Mutations in a nanobody designed against a Williamsia glutathione transferase

Target, glutathione transferase from Williamsia: MNEKVFHIAFADDWEGAQRFGEYEVSTRGKTLDDVGYIHATTEDKICQTASTVYQDAGLPLVALVIDCQALRAAGGSIAWDDHEQQAAPHAQRPRIMGPLPVDSDVVEPHTLVETSPGEWILG

Starting nanobody (numbered sequentially, not by an antibody scheme): QVQLQESGGGLVQAGGSLRLSCAASGGTSVLAQMAWFRQAPGKAREFAAGIIDIIGRTDYEDSVKGRFTISRDNAKNTMYLQMNSLKPEDTAVYYCAALLDYVDFSRISLSDVDYWGKGTQVTVSS

Co-folded model of the target and the binder:
Amino acid sequence: MNEKVFHIAFADDWEGAQRFGEYEVSTRGKTLDDVGYIHATTEDKICQTASTVYQDAGLPLVALVIDCQALRAAGGSIAWDDHEQQAAPHAQRPRIMGPLPVDSDVVEPHTLVETSPGEWILG
Amino acid sequence: QVQLQESGGGLVQAGGSLRLSCAASGGTSVLAQMAWFRQAPGKAREFAAGIIDIIGRTDYEDSVKGRFTISRDNAKNTMYLQMNSLKPEDTAVYYCAALLDYVDFSRISLSDVDYWGKGTQVTVSS
């Protein structure tokens, strides 16, 4: 079954990617070229990531919901990096190993809104 | 491969100050967070202070808050821990830690750390 991973983006960066055909931001303040991959997370880590990395920015956010099978079919790939002490699959960290296509079959944006401190919902 | 090297540890009397440094090298642009952990004799290694690379947000374990200040010089890829008003219970090996992913420091654990330094001893005499 699959296989969604999530990337939190500034809405403006995703909008800009619509014009250029690809999204190449790894995380806040760093590009794909800077890091070598685009940061991604599992659904259960969205709120922690949004609060840790983005809360103080005060800018609109989207959660990019990525269909892993569709990404692979489009020529992309996802690597799952393990910490040495984390053998369980749910502890793995997804990494998107190239640019994200602007293709609604691959990437679906959802508005990400903070409803109270540290609590976020996808719209 | 990221490598971390601590320095600045030593012996100091209670009430004194020390400044620890952690120099990072080897592809450091991948680092999301850095932190100091410490391990007192007979105890588990525990978070002391942390910093998020790109936004400079810091956090501290309650017992050091107000006495320790973490900072980073991005040009030198070096993290610092200024430790003031030192107490005998601050005696520990202090470890530099680097993380490839973002973690809420209030929930950080040893398994979140991707790279460790070798540690530097801080001894606070009464």

All structures and effects on binding are computational predictions, not measurements.

(1) The complex formed by the target and the binder bearing I55M, L100G and Y102D is predicted to be much looser than with the starting design. The variant has no reliable pose. Originally, I55 in CDR2 rests against target R28, while in CDR3 L100 grazes target Y37, H39 and nearby residues, and Y102 lies against target T27 and V53. Glycine removes a side chain and aspartate puts charge beside a valine, so lost nonpolar contact is a plausible cause.

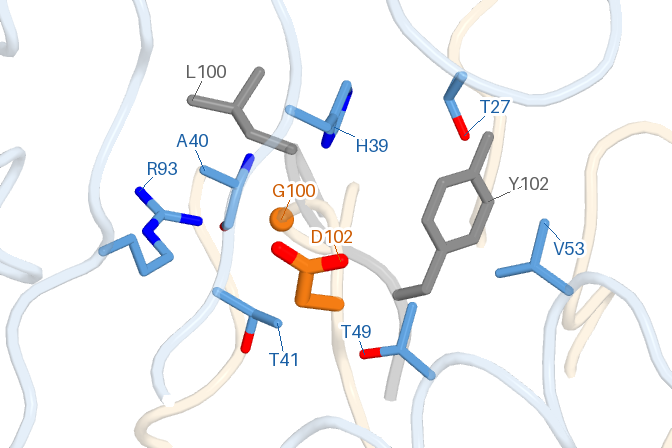
Y102D and L100G on the earlier pose near target T27, H39, V53 and R93, with old side chains gray, new ones orange and target residues blue. These views use one predicted model apiece and draw its polar contacts as dashes; a bond that most other predictions lack is treated as absent in the text.

(2) Relative to the starting design, I55N with D101E strengthens the predicted association. Binder position 55 trades its contact with target R28 for packing and a hydrogen bond with target D56. E101 keeps the aspartate's contact with target R93 and adds a hydrogen bond to H39 and a salt bridge to R95, presumably through its longer reach. Either mutation could be responsible, and both are carried forward.

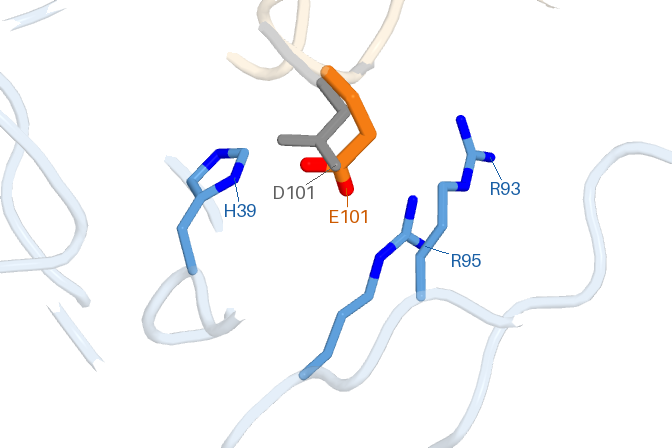
D101E with target H39, R93 and R95.

(3) Once R57K, Y102F and D104R are made, the binder is expected to grip the target far more loosely than the best design so far does. No dependable pose emerges. Beforehand, binder R57 lightly touches target S51 and T52, Y102 meets target V53, and D104 skims target Q48 and T52. The mutations remove a guanidinium group, delete a hydroxyl and reverse a charge, and their effects cannot be separated.

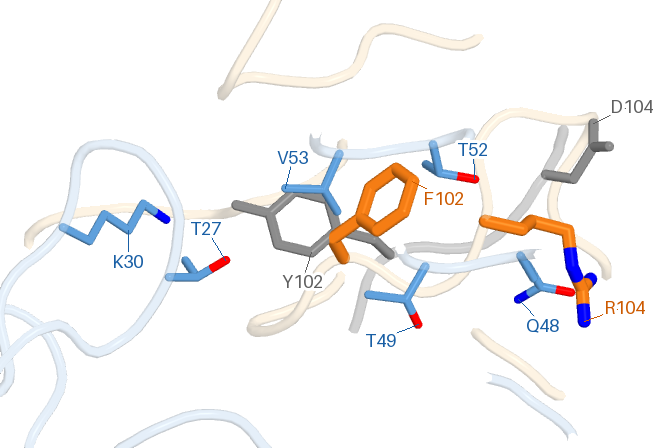
Y102F and D104R on the earlier pose, near target T27, Q48, T52 and V53.

(4) With I52Y and D104L, the modelled complex is much looser than with the best design so far, and the binder cannot be placed with confidence. Binder I52 and D104 both sit lightly against target T52, with D104 also near Q48. A tyrosine ring may be too large here, or leucine may suit this polar stretch of helix poorly.

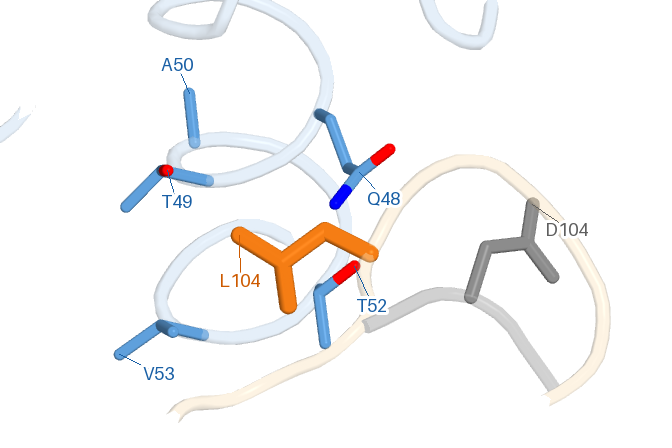
D104L on the earlier pose, near target Q48, T49 and T52.

(5) Relative to the best design so far, S29T with I54F greatly weakens the predicted association. The model finds no convincing arrangement. In the parent, S29 in CDR1 hydrogen-bonds to target K30 through its own backbone and also bonds to the backbone of target D34, while I54 leans on target R28. Both replacements add bulk, which may crowd these contacts.

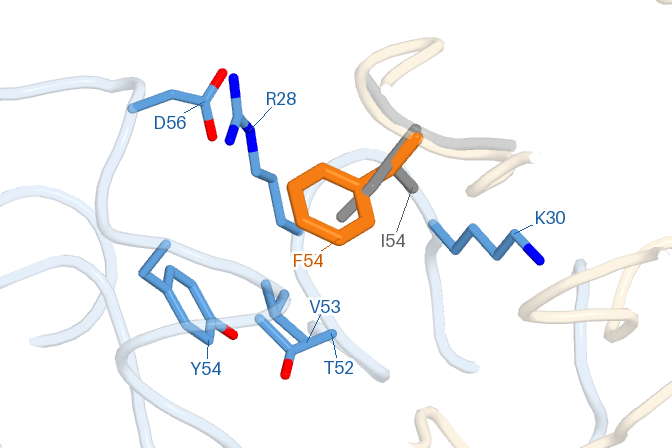
I54F on the earlier pose, near target R28, K30 and D56.

(6) Once V30P, D53P and D114H are made, the predicted grip is far looser than that of the best design so far, with no trustworthy pose. The replaced V30 contacts target V35, while binder D53 and D114 form salt bridges with target K30 and R93, respectively. Both acids are lost, and the prolines may distort CDR1 and CDR2. Any relief from removing a negative charge near target D81 is apparently outweighed.

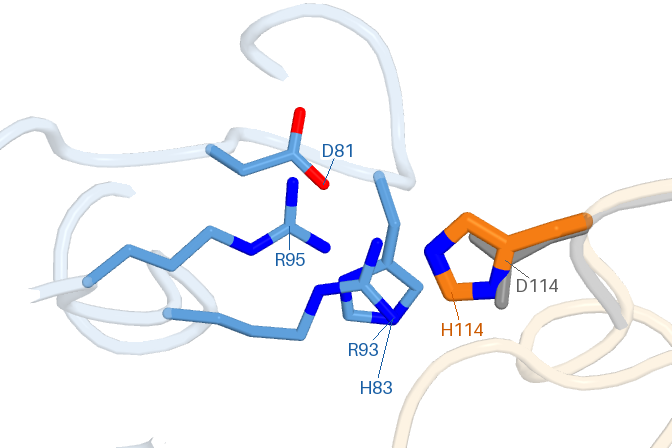
D114H on the earlier pose, near target D81, H83, R93 and R95.

(7) The complex with the binder bearing S29H and D112L is computed to be much looser than with the best design so far. H29 retains the serine's hydrogen bonds and also presses against target D34. The faint contact of binder position 112 shifts from target H83 to R93. Neighboring S111 loses its backbone hydrogen bond to target H83, while N55 gains a bond to the backbone of target T52. These modest changes do not explain so large a decline.

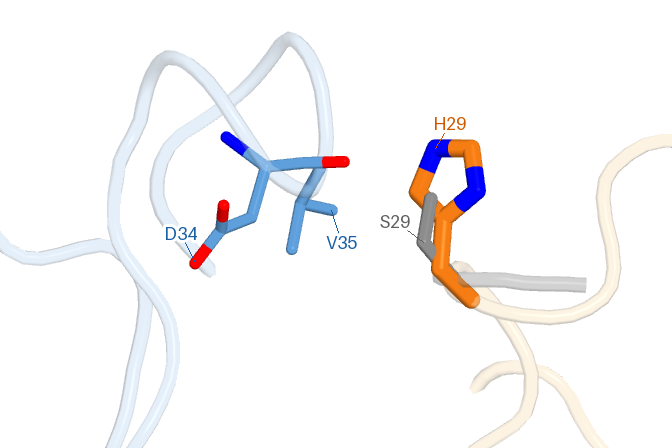
S29H with target D34 and V35.

(8) Relative to the best design so far, L31G with L100P sharply weakens the modelled association and leaves the pose uncertain. Binder L31 bonds to target K30 through its backbone, and L100 only brushes target Y37, H39, R93 and R95. With so little side-chain contact at stake, the cause may be altered loop shape, since glycine frees a backbone and proline restricts it.

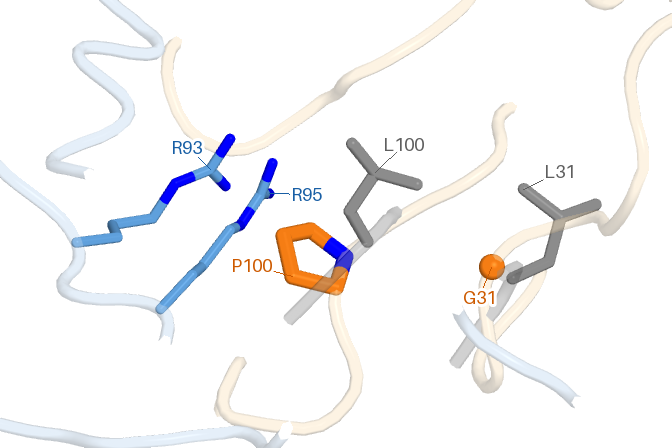
L100P and L31G on the earlier pose, with target R93 and R95.

(9) Once S29N, L31I and I54V are made, the binder is expected to grip more tightly than the best design so far does. N29 and I31 keep their backbone hydrogen bonds to target K30, and V54 still meets target R28. Binder N55 gains a hydrogen bond to the backbone of target T52, but position 29 loses its bond to target D34 and V30 loses its packing with target V35. The contacts offer no clear reason for the gain. All three mutations are retained.

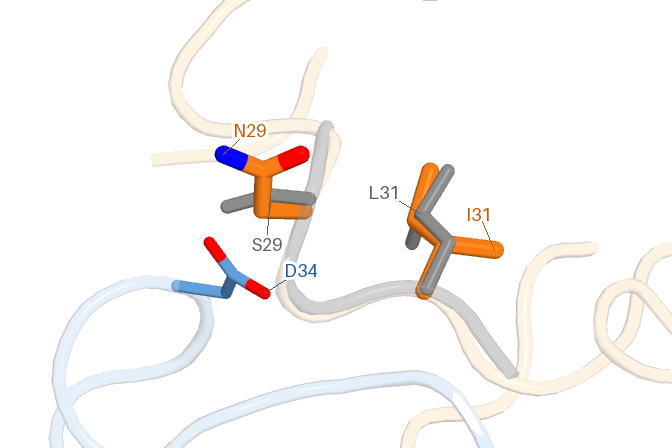
S29N and L31I with target D34.

(10) With N29Y and L100W, the predicted complex is far looser than with the best design so far. Y29 keeps the backbone bond to target K30 and adds contact with D34, and W100 lies against target R95, which leucine only grazed. However, binder E101 loses its salt bridge to R95, and S111 its bond to target H83. The large indole may disrupt the neighboring charge pair, although Y29 could also contribute.

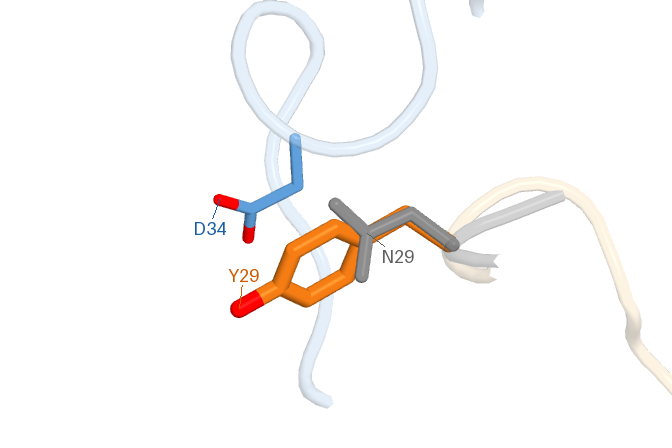
N29Y with target D34.

(11) Relative to the best design so far, V30W with Y102N greatly weakens the computed association, and no credible pose remains. Binder V30 sits just within reach of target V35 and Y37, where tryptophan may not fit. Y102 covers target T27 and V53 and bonds to Q48 through its backbone. Asparagine could keep that bond but probably cannot replace the ring's packing.

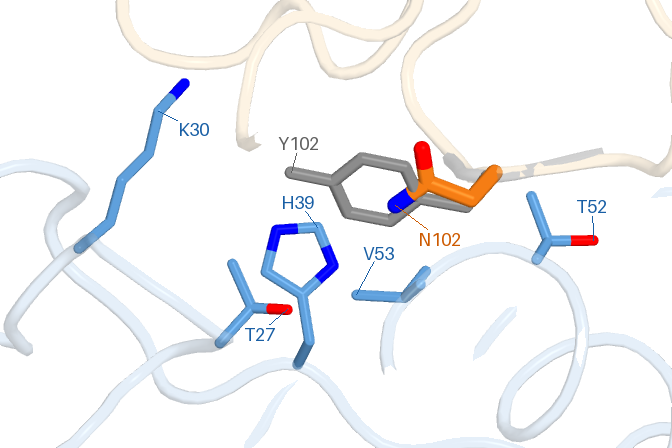
Y102N with target T27, H39, T52 and V53.

(12) Once I52V and D104E are made, the binder is predicted to grip about as tightly as the best design so far does. V52 and E104 settle against target T52 and Q48, respectively, where their predecessors made only glancing contact, and binder D114 gains a hydrogen bond to target H83. Both mutations preserve side-chain character, which may explain the tolerance. Neither is carried forward.

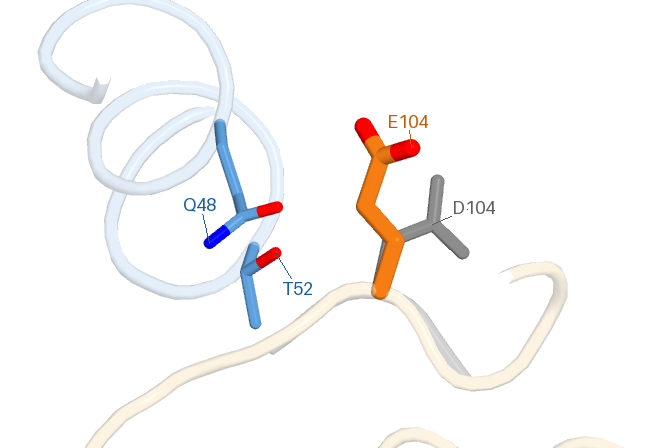
D104E with target Q48 and T52.

(13) The complex with the binder bearing V54P and R57P is expected to be much looser than with the best design so far, and its geometry is unresolved. Binder V54 normally meets target R28, and R57 hydrogen-bonds to the backbone of target S51 and T52. Proline cannot donate such bonds, and introducing it twice may also bend CDR2 out of shape.

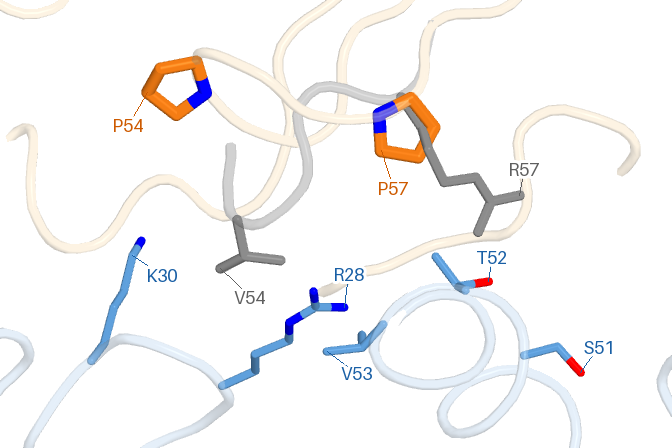
R57P and V54P on the earlier pose, near target R28, S51 and T52.

(14) Relative to the best design so far, V30L with A32L greatly strengthens the predicted association. L30 rests on target V35, which valine scarcely reached, and L32 contacts target K30 and H39, whereas alanine had no steady partner. The leucines probably fill space left open under CDR1. Elsewhere, binder E101 adds a salt bridge to target R93, Y102 gains a hydrogen bond to target T27, and R57 exchanges its bond to target T52 for packing. The backbone bonds of binder I31 to target K30 and of Y102 to target Q48 disappear. Both leucines are kept.

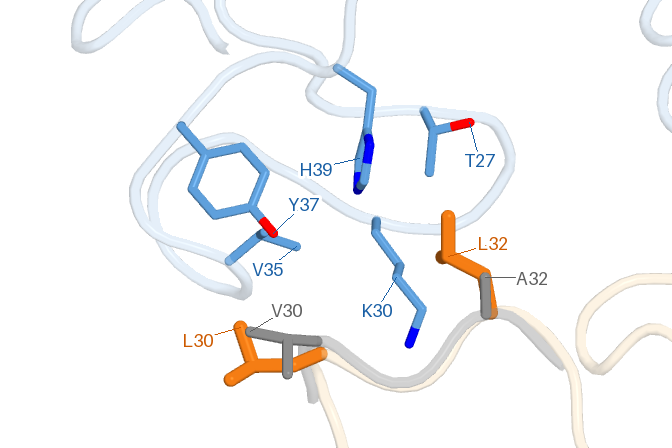
A32L and V30L with target K30, V35, Y37 and H39.

(15) Once Y102I and D114Y are made, the modelled grip is far looser than that of the best design so far. I102 touches target T52 and V53 but gives up the tyrosine's contacts with T27 and T49, including the hydrogen bond to T27. Y114 replaces a likely repulsion from target D81 with packing and a hydrogen bond, but forfeits the salt bridge to R93. Binder I52 and R57 also lose packing with target T52, and N55 its bond to target V53. New contacts from binder L32 to target T27 and from E101 to target H39 apparently do not compensate.

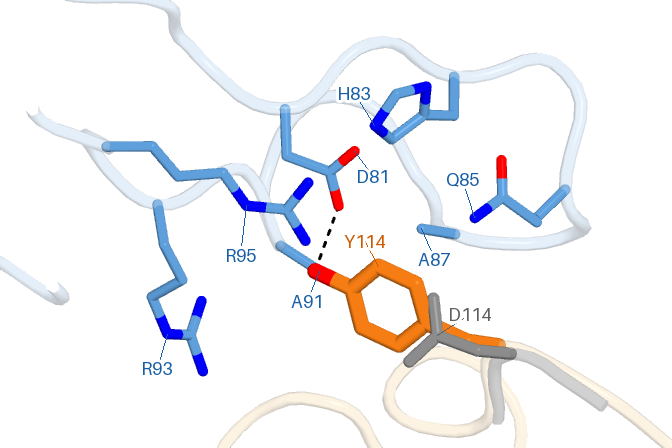
D114Y with target D81, H83, R93 and R95.

(16) With N29H, E101D and S111L, the predicted complex is much looser than with the best design so far. H29 keeps its backbone bond to target K30 but shifts from D34 to V35. D101 touches target R93 and hydrogen-bonds to H39, yet lacks the glutamate's salt bridges to R93 and R95. L111 loses the serine's backbone bond to target H83, and other contacts rearrange, with binder L32 leaving target H39 as Y102 reaches it. The shorter acid is a plausible cause, consistent with variant 2, but is not tested alone.

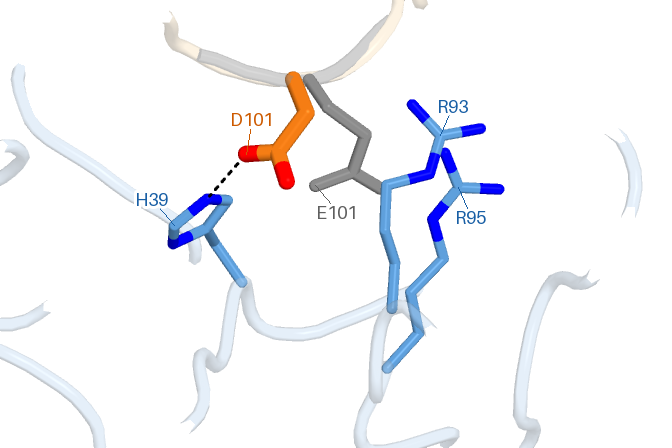
E101D with target H39, R93 and R95.

The best design overall is variant 14, which carries S29N, V30L, L31I, A32L, I54V, I55N and D101E. Its interface is modelled with confidence, and it is predicted to bind far more tightly than the starting design.

Final sequence: QVQLQESGGGLVQAGGSLRLSCAASGGTNLILQMAWFRQAPGKAREFAAGIIDVNGRTDYEDSVKGRFTISRDNAKNTMYLQMNSLKPEDTAVYYCAALLEYVDFSRISLSDVDYWGKGTQVTVSS

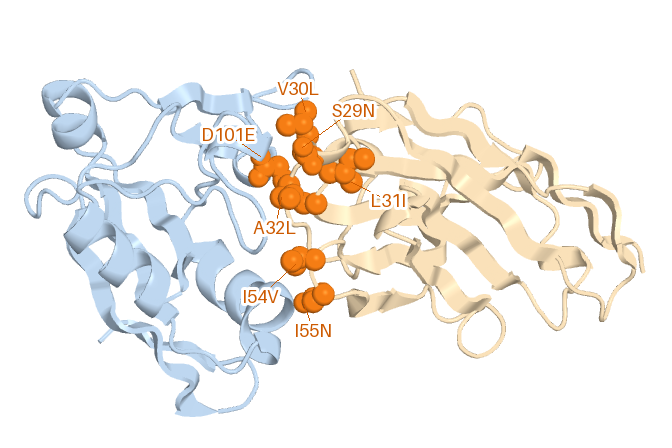
The final complex, with the target pale blue, the binder pale orange and side chains that differ from the start as orange spheres.

Because every variant combines mutations, preferences at single positions are inferences. In CDR1, the predictions favor leucines at 30 and 32, against target V35, K30 and H39, and asparagine at 29, beside target D34. In CDR2, they favor compact aliphatic residues at 52 and 54, facing target T52 and R28, with N55 and R57 hydrogen-bonding to the target helix from S51 to D56. In CDR3, they favor a glutamate at 101 that reaches target R93 and R95, and a tyrosine at 102 offering both ring and hydroxyl to the patch of target T27, T49 and V53. They also favor keeping an acid at 104, the S111 backbone bond to target H83, and D114 paired with target R93 despite nearby D81.

The changes to avoid are those seen only in variants with much weaker predicted binding: proline or glycine introduced into these loops, aromatic rings at binder positions 29, 30, 52, 54 or 100, and replacement of R57, Y102 or D114.